# Nanobody design against a Paracoccaceae anti-sigma factor antagonist

Target, the anti-sigma factor antagonist: MEFDINASDGATIITVQAARIDAAVAIRFKDLMQEATDGLDGRIILDLTQVDFIDSSGLGAIVASMKQLQPGQKLELASLNTNVDKVFRLTRMDTVFPIHNDIRTAVSSHAG

Starting nanobody (both chains are numbered sequentially): EVQLVESGGGLVQAGGSLRLSCVASGITGYILLMAWYRQPPGNERDWVATIVGDFTFYADSVKGRFTVSRDNAKNTLYLQMNSLEPEDTATYYCWDEDHQIWGQGTLVTVSS

Backbone model:
Amino acid sequence: MEFDINASDGATIITVQAARIDAAVAIRFKDLMQEATDGLDGRIILDLTQVDFIDSSGLGAIVASMKQLQPGQKLELASLNTNVDKVFRLTRMDTVFPIHNDIRTAVSSHAG
Amino acid sequence: EVQLVESGGGLVQAGGSLRLSCVASGITGYILLMAWYRQPPGNERDWVATIVGDFTFYADSVKGRFTVSRDNAKNTLYLQMNSLEPEDTATYYCWDEDHQIWGQGTLVTVSS
Repeated sequence: MEFDINASDGATIITVQAARIDAAVAIRFKDLMQEATDGLDGRIILDLTQVDFIDSSGLGAIVASMKQLQPGQKLELASLNTNVDKVFRLTRMDTVFPIHNDIRTAVSSHAG
Repeated sequence: EVQLVESGGGLVQAGGSLRLSCVASGITGYILLMAWYRQPPGNERDWVATIVGDFTFYADSVKGRFTVSRDNAKNTLYLQMNSLEPEDTATYYCWDEDHQIWGQGTLVTVSS
């Protein structure tokens, strides 16, 4: 599991380069998120375009990564496929994270 | 066979407290992602709370009054309900995301 990190229009885009965020990679995911978000300001958009599956350990890692952010940082999600979106909706984590249909929409939805 | 069994429901006066339990049987290991829902008489099932790892999230209508906790050694999810109101009257269900199963429900009636 690797991250591709790009800046775009005042936001940091973190692309998860893996098909799964599950128990096998949850610790690696949290470590990569901590490294990627350390020292950033503002919006952080997690691009899940390549992710096909998230289990409870994977969702827990995403929540833990959100909770470790500094004041003034904000974790947002983008490009959830149907299966991943269902996990967030059934657990009501769609009320915890801003979720965008794609990166273009995510970047343009805020004036900053 | 995997099953969830809720218990602890009953009749309580407004302002009172109840603690609900949800015991998972036929499951070994941790229950990392679980939720409480409730179905008021004649209404749809509403989300109440979710626990993800060590983190908890609540519907606005129950924040500050309800607390979710978990005992992993017993595979048991708890819902502590304080300051109960007549509007809390419902059948309460637990949901296990990893196994995608509901419990049978436990009825809570709050009288004024």

All structures here were modeled, and every outcome is a prediction drawn from a modeled interface, not a measurement.

## Mutant 1

Phe55Asp + Asp98Glu decreased predicted affinity relative to the starting design. In CDR2, Phe55 had rested against target Val63, Ala64 and Lys67, while Asp98 in CDR3 had hydrogen-bonded to target Ser56. The mutant could not be placed reliably. A carboxylate may suit the largely nonpolar patch around Val63 poorly, even with a lysine nearby.

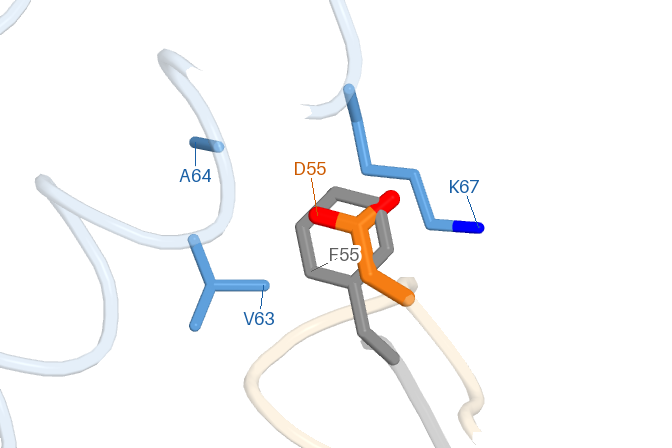
Phe55Asp beside target Val63, Ala64 and Lys67, with the old side chain gray, the new one orange and target residues blue. Dashes in these pictures mark polar contacts in a single prediction; the text follows the consensus of the predictions, so the two can differ.

## Mutant 2

With Leu33Val + Thr50Arg, predicted affinity fell. Leu33 in CDR1 had touched target Ser56, Leu59 and Thr91, and Thr50 in CDR2 had bonded to the target's Thr91 backbone and contacted its Met93. No dependable binding geometry emerged. Valine has less reach than leucine, and arginine may have been too bulky for the threonine's place.

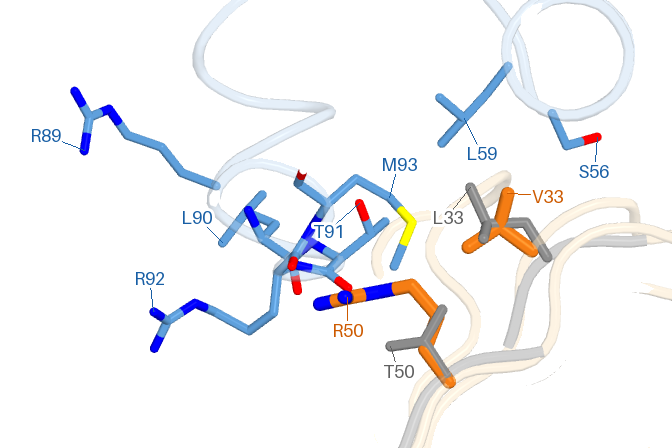
Leu33Val + Thr50Arg laid onto the earlier pose, near target Leu59, Thr91 and Met93.

## Mutant 3

Leu32Asp + Phe55Leu + Asp98Ser lowered predicted affinity. The edits replaced a CDR1 leucine lying against target Ser57, the ring over target Val63 and the carboxylate bonded to target Ser56. With the mutant's placement uncertain, the loss could not be traced to any one of them.

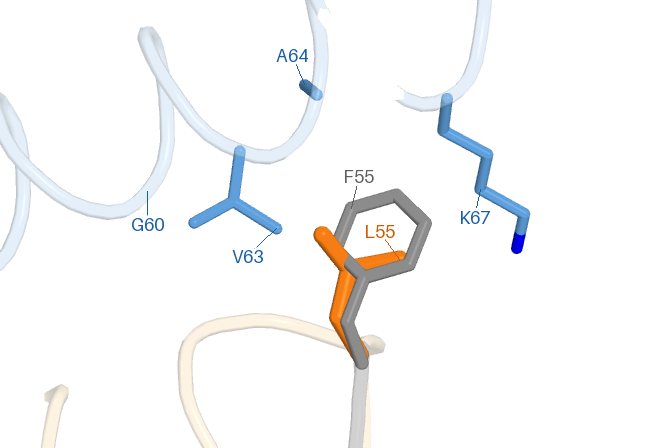
Phe55Leu near target Gly60, Val63, Ala64 and Lys67.

## Mutant 4

Predicted affinity decreased with Leu33Ser + Phe55Gln. Both edits put polar groups where hydrophobic side chains had met the target, at its Leu59 and Val63 respectively. The model found no convincing pose, plausibly because too little nonpolar surface remained to cover those residues.

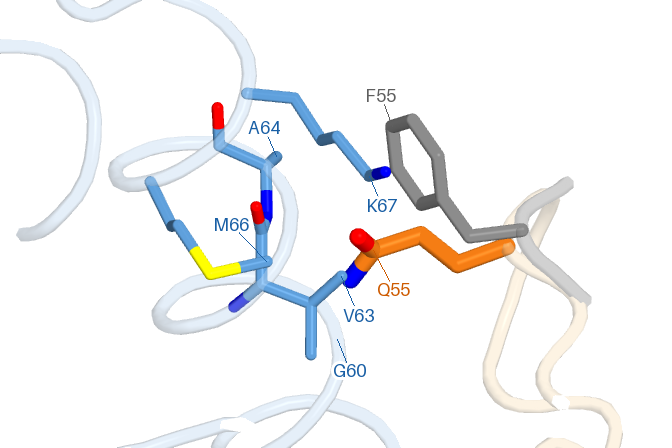
Phe55Gln laid onto the earlier pose, near target Val63, Ala64 and Lys67.

## Mutant 5

Phe55Glu + Phe57Trp brought a decrease in predicted affinity. Phe57 in CDR2 had spanned target Val63, Met66, Lys67, Met93 and Val96. Tryptophan kept that position aromatic, but glutamate put a charge next to the same hydrophobic surface. The pose was too uncertain to separate their effects, and the starting design remained the current lead.

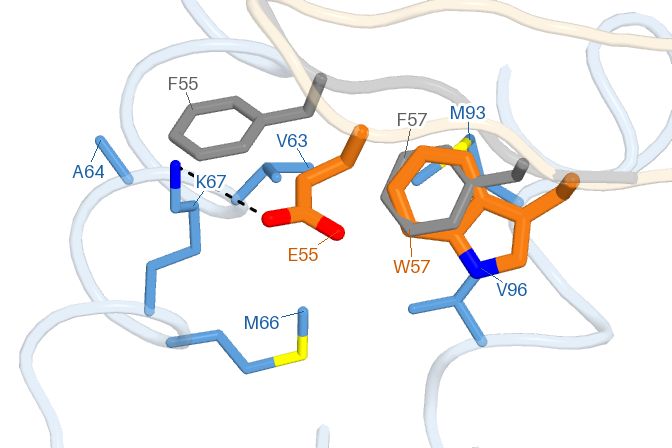
Phe55Glu + Phe57Trp near target Val63, Met66, Lys67, Met93 and Val96.

## Mutant 6

Phe57Tyr + Glu97Phe increased predicted affinity. Tyr57 kept target Met93 and Val96 but gave up the phenylalanine's other contacts. In CDR3, Glu97 had touched only target Thr91, whereas Phe97 also reached target Asp55, Ser56 and Val87. Trading a charge for a ring probably suited this partly nonpolar surface, although neither edit was tested alone. Both were carried forward as the current lead.

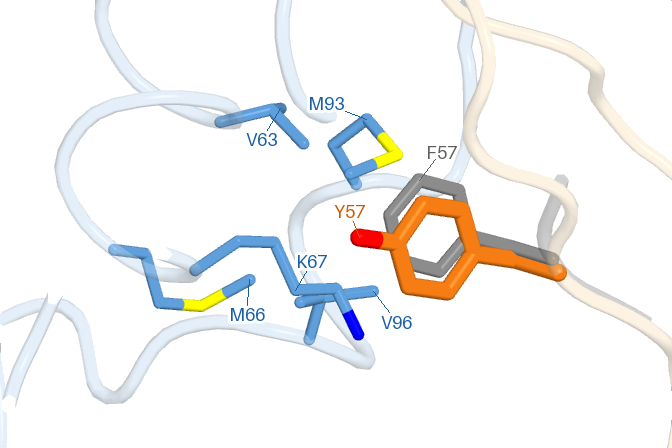
Phe57Tyr beside target Val63, Met66, Lys67, Met93 and Val96.

## Mutant 7

Against the current lead, Leu32Ser + Phe55Gly decreased predicted affinity. Leu32 had contacted target Ser56 and Ser57, and serine retained only Ser56. Gly55 merely grazed target Val63 and Lys67, where the ring had packed against both and Ala64. The smaller residues presumably buried less of the target.

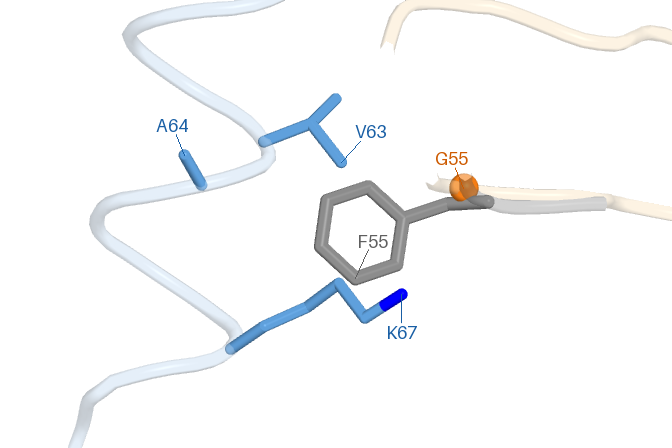
Phe55Gly near target Val63, Ala64 and Lys67.

## Mutant 8

Met34Leu + Thr50Gly produced a large increase in predicted affinity. Position 34 in CDR1 had no persistent target contact before or after, and Gly50 gave up the threonine's hydrogen bond to the target's Thr91 backbone.

The gains lay elsewhere in CDR2: Asp54 formed a salt bridge with target Lys67, and Phe55 reached target Met66 and Val96. Meanwhile Leu33, Val52 and Phe97 stopped packing against target Ser56, Leu59 and Asp55, respectively. Removing the threonine side chain may have let CDR2 settle differently, though Leu34 could also have contributed indirectly. Both edits entered the current lead.

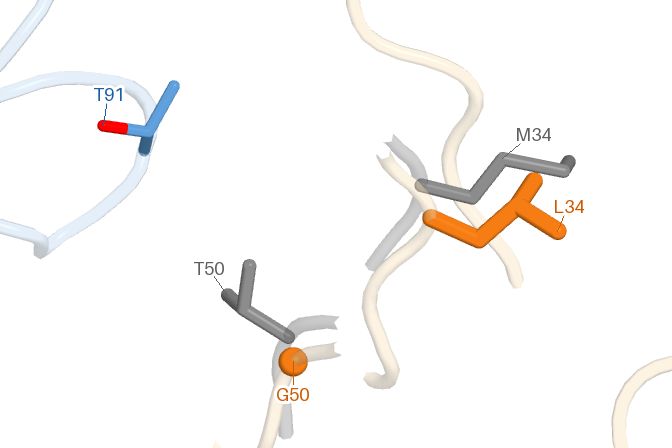
Met34Leu + Thr50Gly, shown with target Thr91.

## Mutant 9

Predicted affinity dropped sharply with Gly50Thr + Asp98Glu. Thr50 regained its bond to the target's Thr91 backbone, but the pose shifted. The salt bridge from Asp54 disappeared, as did Phe55's contacts with target Met66 and Val96. Glu98 bonded to both the side chain and backbone of target Ser56, yet brought its negative charge close to target Asp55. The added hydrogen bonds apparently could not offset the repulsion, the altered seating of CDR2, or both.

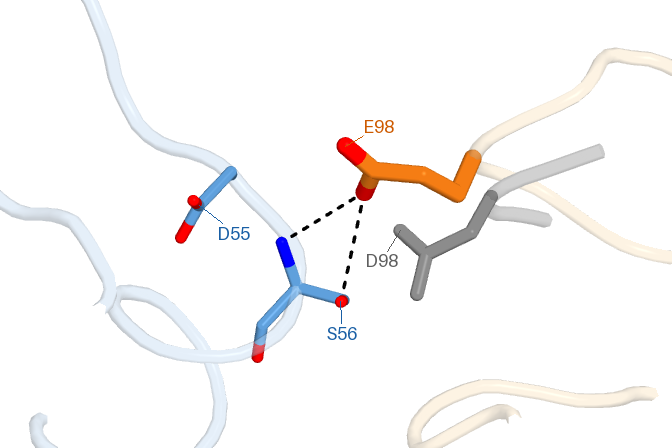
Asp98Glu beside target Asp55 and Ser56.

## Mutant 10

Gly29Glu + Tyr30Pro + Val52Leu raised predicted affinity. The CDR1 positions 29 and 30 made no lasting target contact in either form. Val52 had only brushed the target, while the longer Leu52 sat against its Leu59, Gly60 and Val63; Phe55 lost touch with target Lys67. Filling the space over a helical glycine is a plausible source of the gain, but indirect CDR1 effects were not excluded. All three edits joined the current lead.

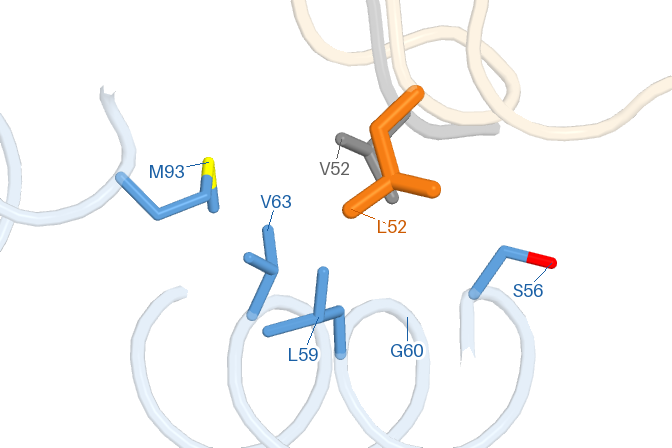
Val52Leu near target Ser56, Leu59, Gly60, Val63 and Met93.

## Mutant 11

Leu34Gln + Tyr57Phe + Phe97Leu greatly decreased predicted affinity. In the current lead, Tyr57 hydrogen-bonded to the target's Thr91 backbone and lay against its Thr91, Arg92, Met93 and Val96. Phenylalanine, lacking the hydroxyl, lost Thr91 altogether, although binder Trp95 picked up a contact there. Leu97 kept the ring's partners, target Ser56 and Thr91. Gln34 made no steady contact, but a polar group at this normally inward-facing position may have added to the cost of the missing bond.

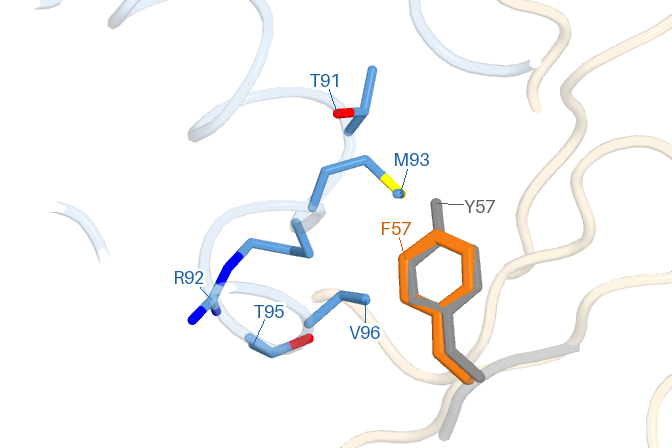
Tyr57Phe beside target Thr91, Arg92, Met93 and Val96.

## Mutant 12

A large decrease in predicted affinity followed Leu33Tyr + Tyr57Lys. Tyr33 kept the leucine's contact with target Thr91 and added a bond to its backbone. Lys57 lost that backbone bond and bonded to target Thr95 instead. Elsewhere the Asp54 salt bridge broke, Phe55 left target Met66 and Phe97 left target Ser56. These losses seemingly outweighed the new bonds and the added contacts of Leu52 and Asp98 with target Ser56.

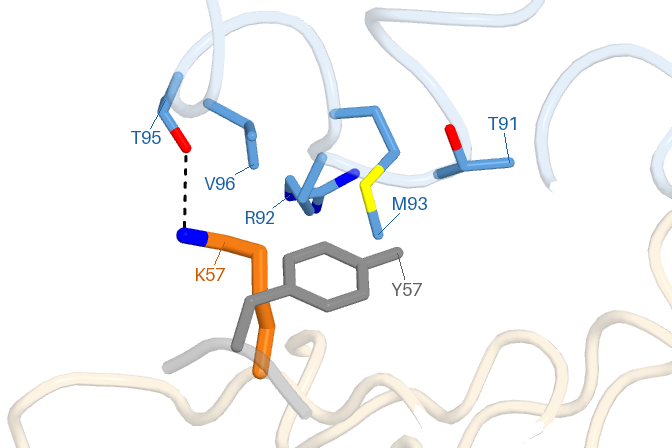
Tyr57Lys near target Thr91, Arg92, Met93, Thr95 and Val96.

## Mutant 13

Leu33Gln + Leu52Met + Phe97Ile cut predicted affinity substantially. Gln33 still touched target Thr91, and Met52 met the same residues as leucine. Ile97 exchanged target Ser56 for Val87, and Phe55 regained target Lys67. Such modest changes in contacts did not explain the size of the loss.

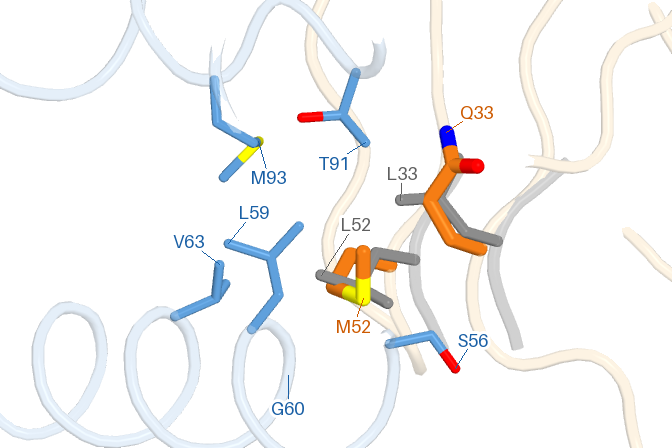
Leu33Gln + Leu52Met near target Leu59, Gly60, Val63 and Thr91.

## Mutant 14

For Phe55Trp + Tyr57Ile + Phe97His, predicted affinity was much lower. The edits enlarged the ring on target Val63, Met66 and Val96, removed the tyrosine bonded to target Thr91, and made the ring against target Ser56 smaller and more polar. No trustworthy pose resulted, so the blame could not be divided.

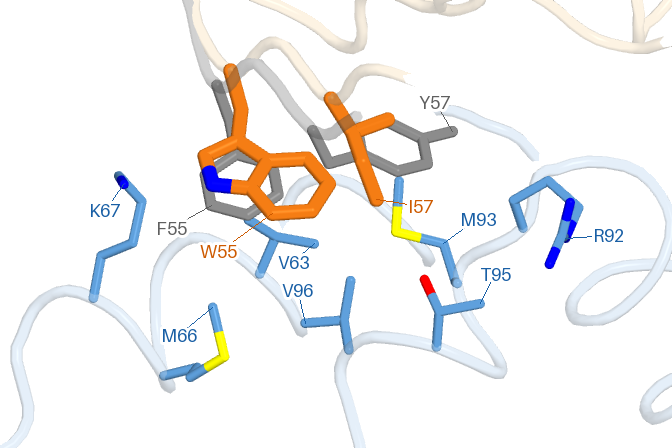
Phe55Trp + Tyr57Ile near target Val63, Met66, Arg92, Met93 and Val96.

## Mutant 15

Leu52Asn + Asp54Gln + Tyr57Ile decreased predicted affinity by a wide margin. Asparagine replaced the hydrophobic side chain on target Leu59 and Val63, glutamine lacked the charge that had paired with target Lys67, and isoleucine offered no side-chain hydrogen bond to target Thr91. The mutant's position on the target was unresolved, consistent with CDR2 losing several anchors together.

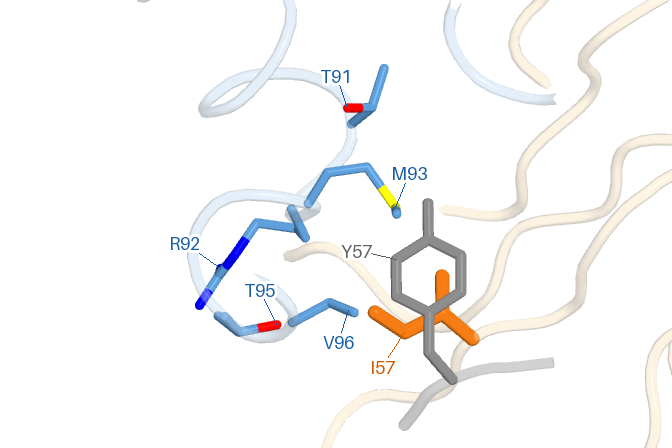
Tyr57Ile near target Thr91, Arg92, Met93 and Val96.

## Mutant 16

Predicted affinity declined steeply with Leu33Ala + Phe55Met + Phe97Trp. Ala33 lost target Thr91 and only skimmed target Ser56. Met55 kept target Val63 and Val96 but traded Met66 for Lys67 and Met93. Trp97 spread further than phenylalanine, adding target Asp55, Leu59 and Val87, and Asp98 gained a bond to the target's Ser56 backbone. The wider reach perhaps failed to replace the fit of Leu33 and Phe55.

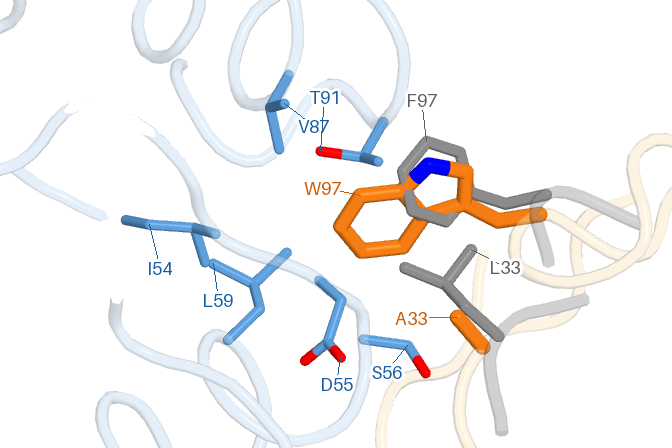
Leu33Ala + Phe97Trp near target Asp55, Ser56, Leu59, Val87 and Thr91.

## Mutant 17

Leu52Ile + Tyr57Trp + Asp98Ser left predicted affinity essentially unchanged. Ile52 kept the leucine's contacts and added target Met93. Trp57 preserved the tyrosine's packing and bonded to the backbone of both target Thr91 and Arg92. Ser98 still bonded to target Ser56, and Phe55 touched target Lys67 again. Each replacement appeared to do its predecessor's job, though offsetting effects were possible. The current lead was retained.

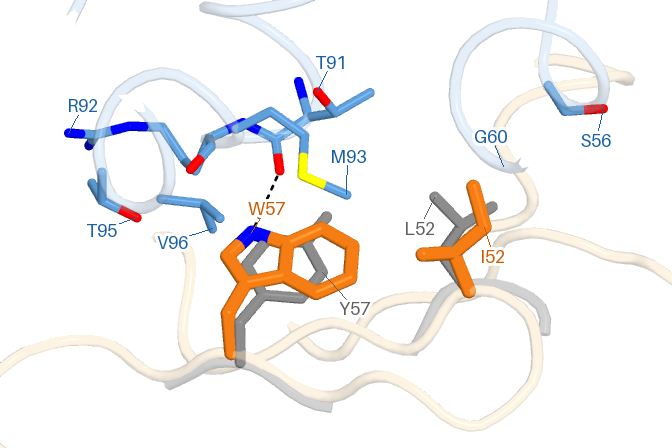
Leu52Ile + Tyr57Trp near target Gly60, Thr91, Arg92, Met93 and Val96.

## Mutant 18

Leu52Asn + Trp95Ile caused a large fall in predicted affinity. Asn52 made only glancing contact with target Ser56, Leu59 and Gly60, and no longer reached Val63. At the base of CDR3, Trp95 had lain against target Leu90, which isoleucine did not steadily touch. The Asp54 salt bridge and Phe97's contact with target Ser56 also vanished, suggesting that weaker hydrophobic packing loosened the wider interface.

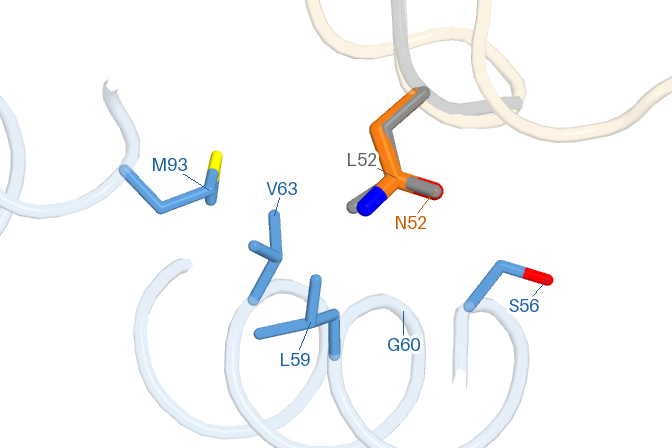
Leu52Asn near target Ser56, Leu59, Gly60, Val63 and Met93.

## Final design

Mutant 10 was the best overall, with a confidently modeled interface and much higher predicted affinity than the start. It carried Gly29Glu + Tyr30Pro + Met34Leu + Thr50Gly + Val52Leu + Phe57Tyr + Glu97Phe.

Final sequence: EVQLVESGGGLVQAGGSLRLSCVASGITEPILLLAWYRQPPGNERDWVAGILGDFTYYADSVKGRFTVSRDNAKNTLYLQMNSLEPEDTATYYCWDFDHQIWGQGTLVTVSS

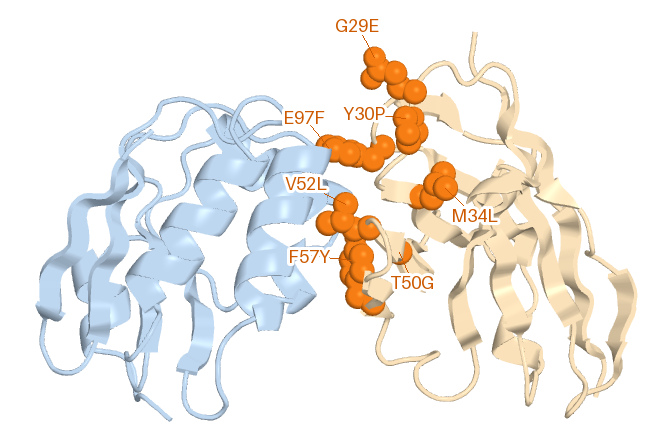
The final complex, with the target pale blue, the binder pale orange and side chains that differ from the start as orange spheres.

## What the predictions favored

Every mutant combined edits, so preferences at single positions are inferences.

The predictions favored hydrophobic cover for the target's helical surface. Leucine or isoleucine at binder position 52 fitted over target Leu59, Gly60 and Val63, and Phe55 covered target Val63, Met66 and Val96. Beside them, binder Asp54 supplied a negative charge for target Lys67. This arrangement arose with glycine at binder position 50 and leucine at 34.

Around target Thr91 and Arg92, the favored residue at binder position 57 was an aromatic able to donate a hydrogen bond to the backbone: tyrosine, or tryptophan in one combination. Binder Leu33 and Phe97 packed against target Thr91, and Trp95 against target Leu90. The unedited framework residues Tyr37 and Trp47 bonded to the target's Leu90 backbone and lay against its Arg92, respectively. At target Ser56, binder Leu32 provided packing, and a short hydrogen-bonding side chain at 98, aspartate or serine, was sufficient.

Predicted affinity decreased in every mutant that replaced binder Leu32, Leu33, Phe55 or Phe97, including those with conservative edits. The predictions also argued against asparagine at 52, threonine or arginine in place of Gly50, isoleucine, lysine or a return to phenylalanine at 57, and glutamate at 98, close to target Asp55. Extra hydrogen bonds did not help when they came at the expense of CDR2's hydrophobic packing and salt bridge.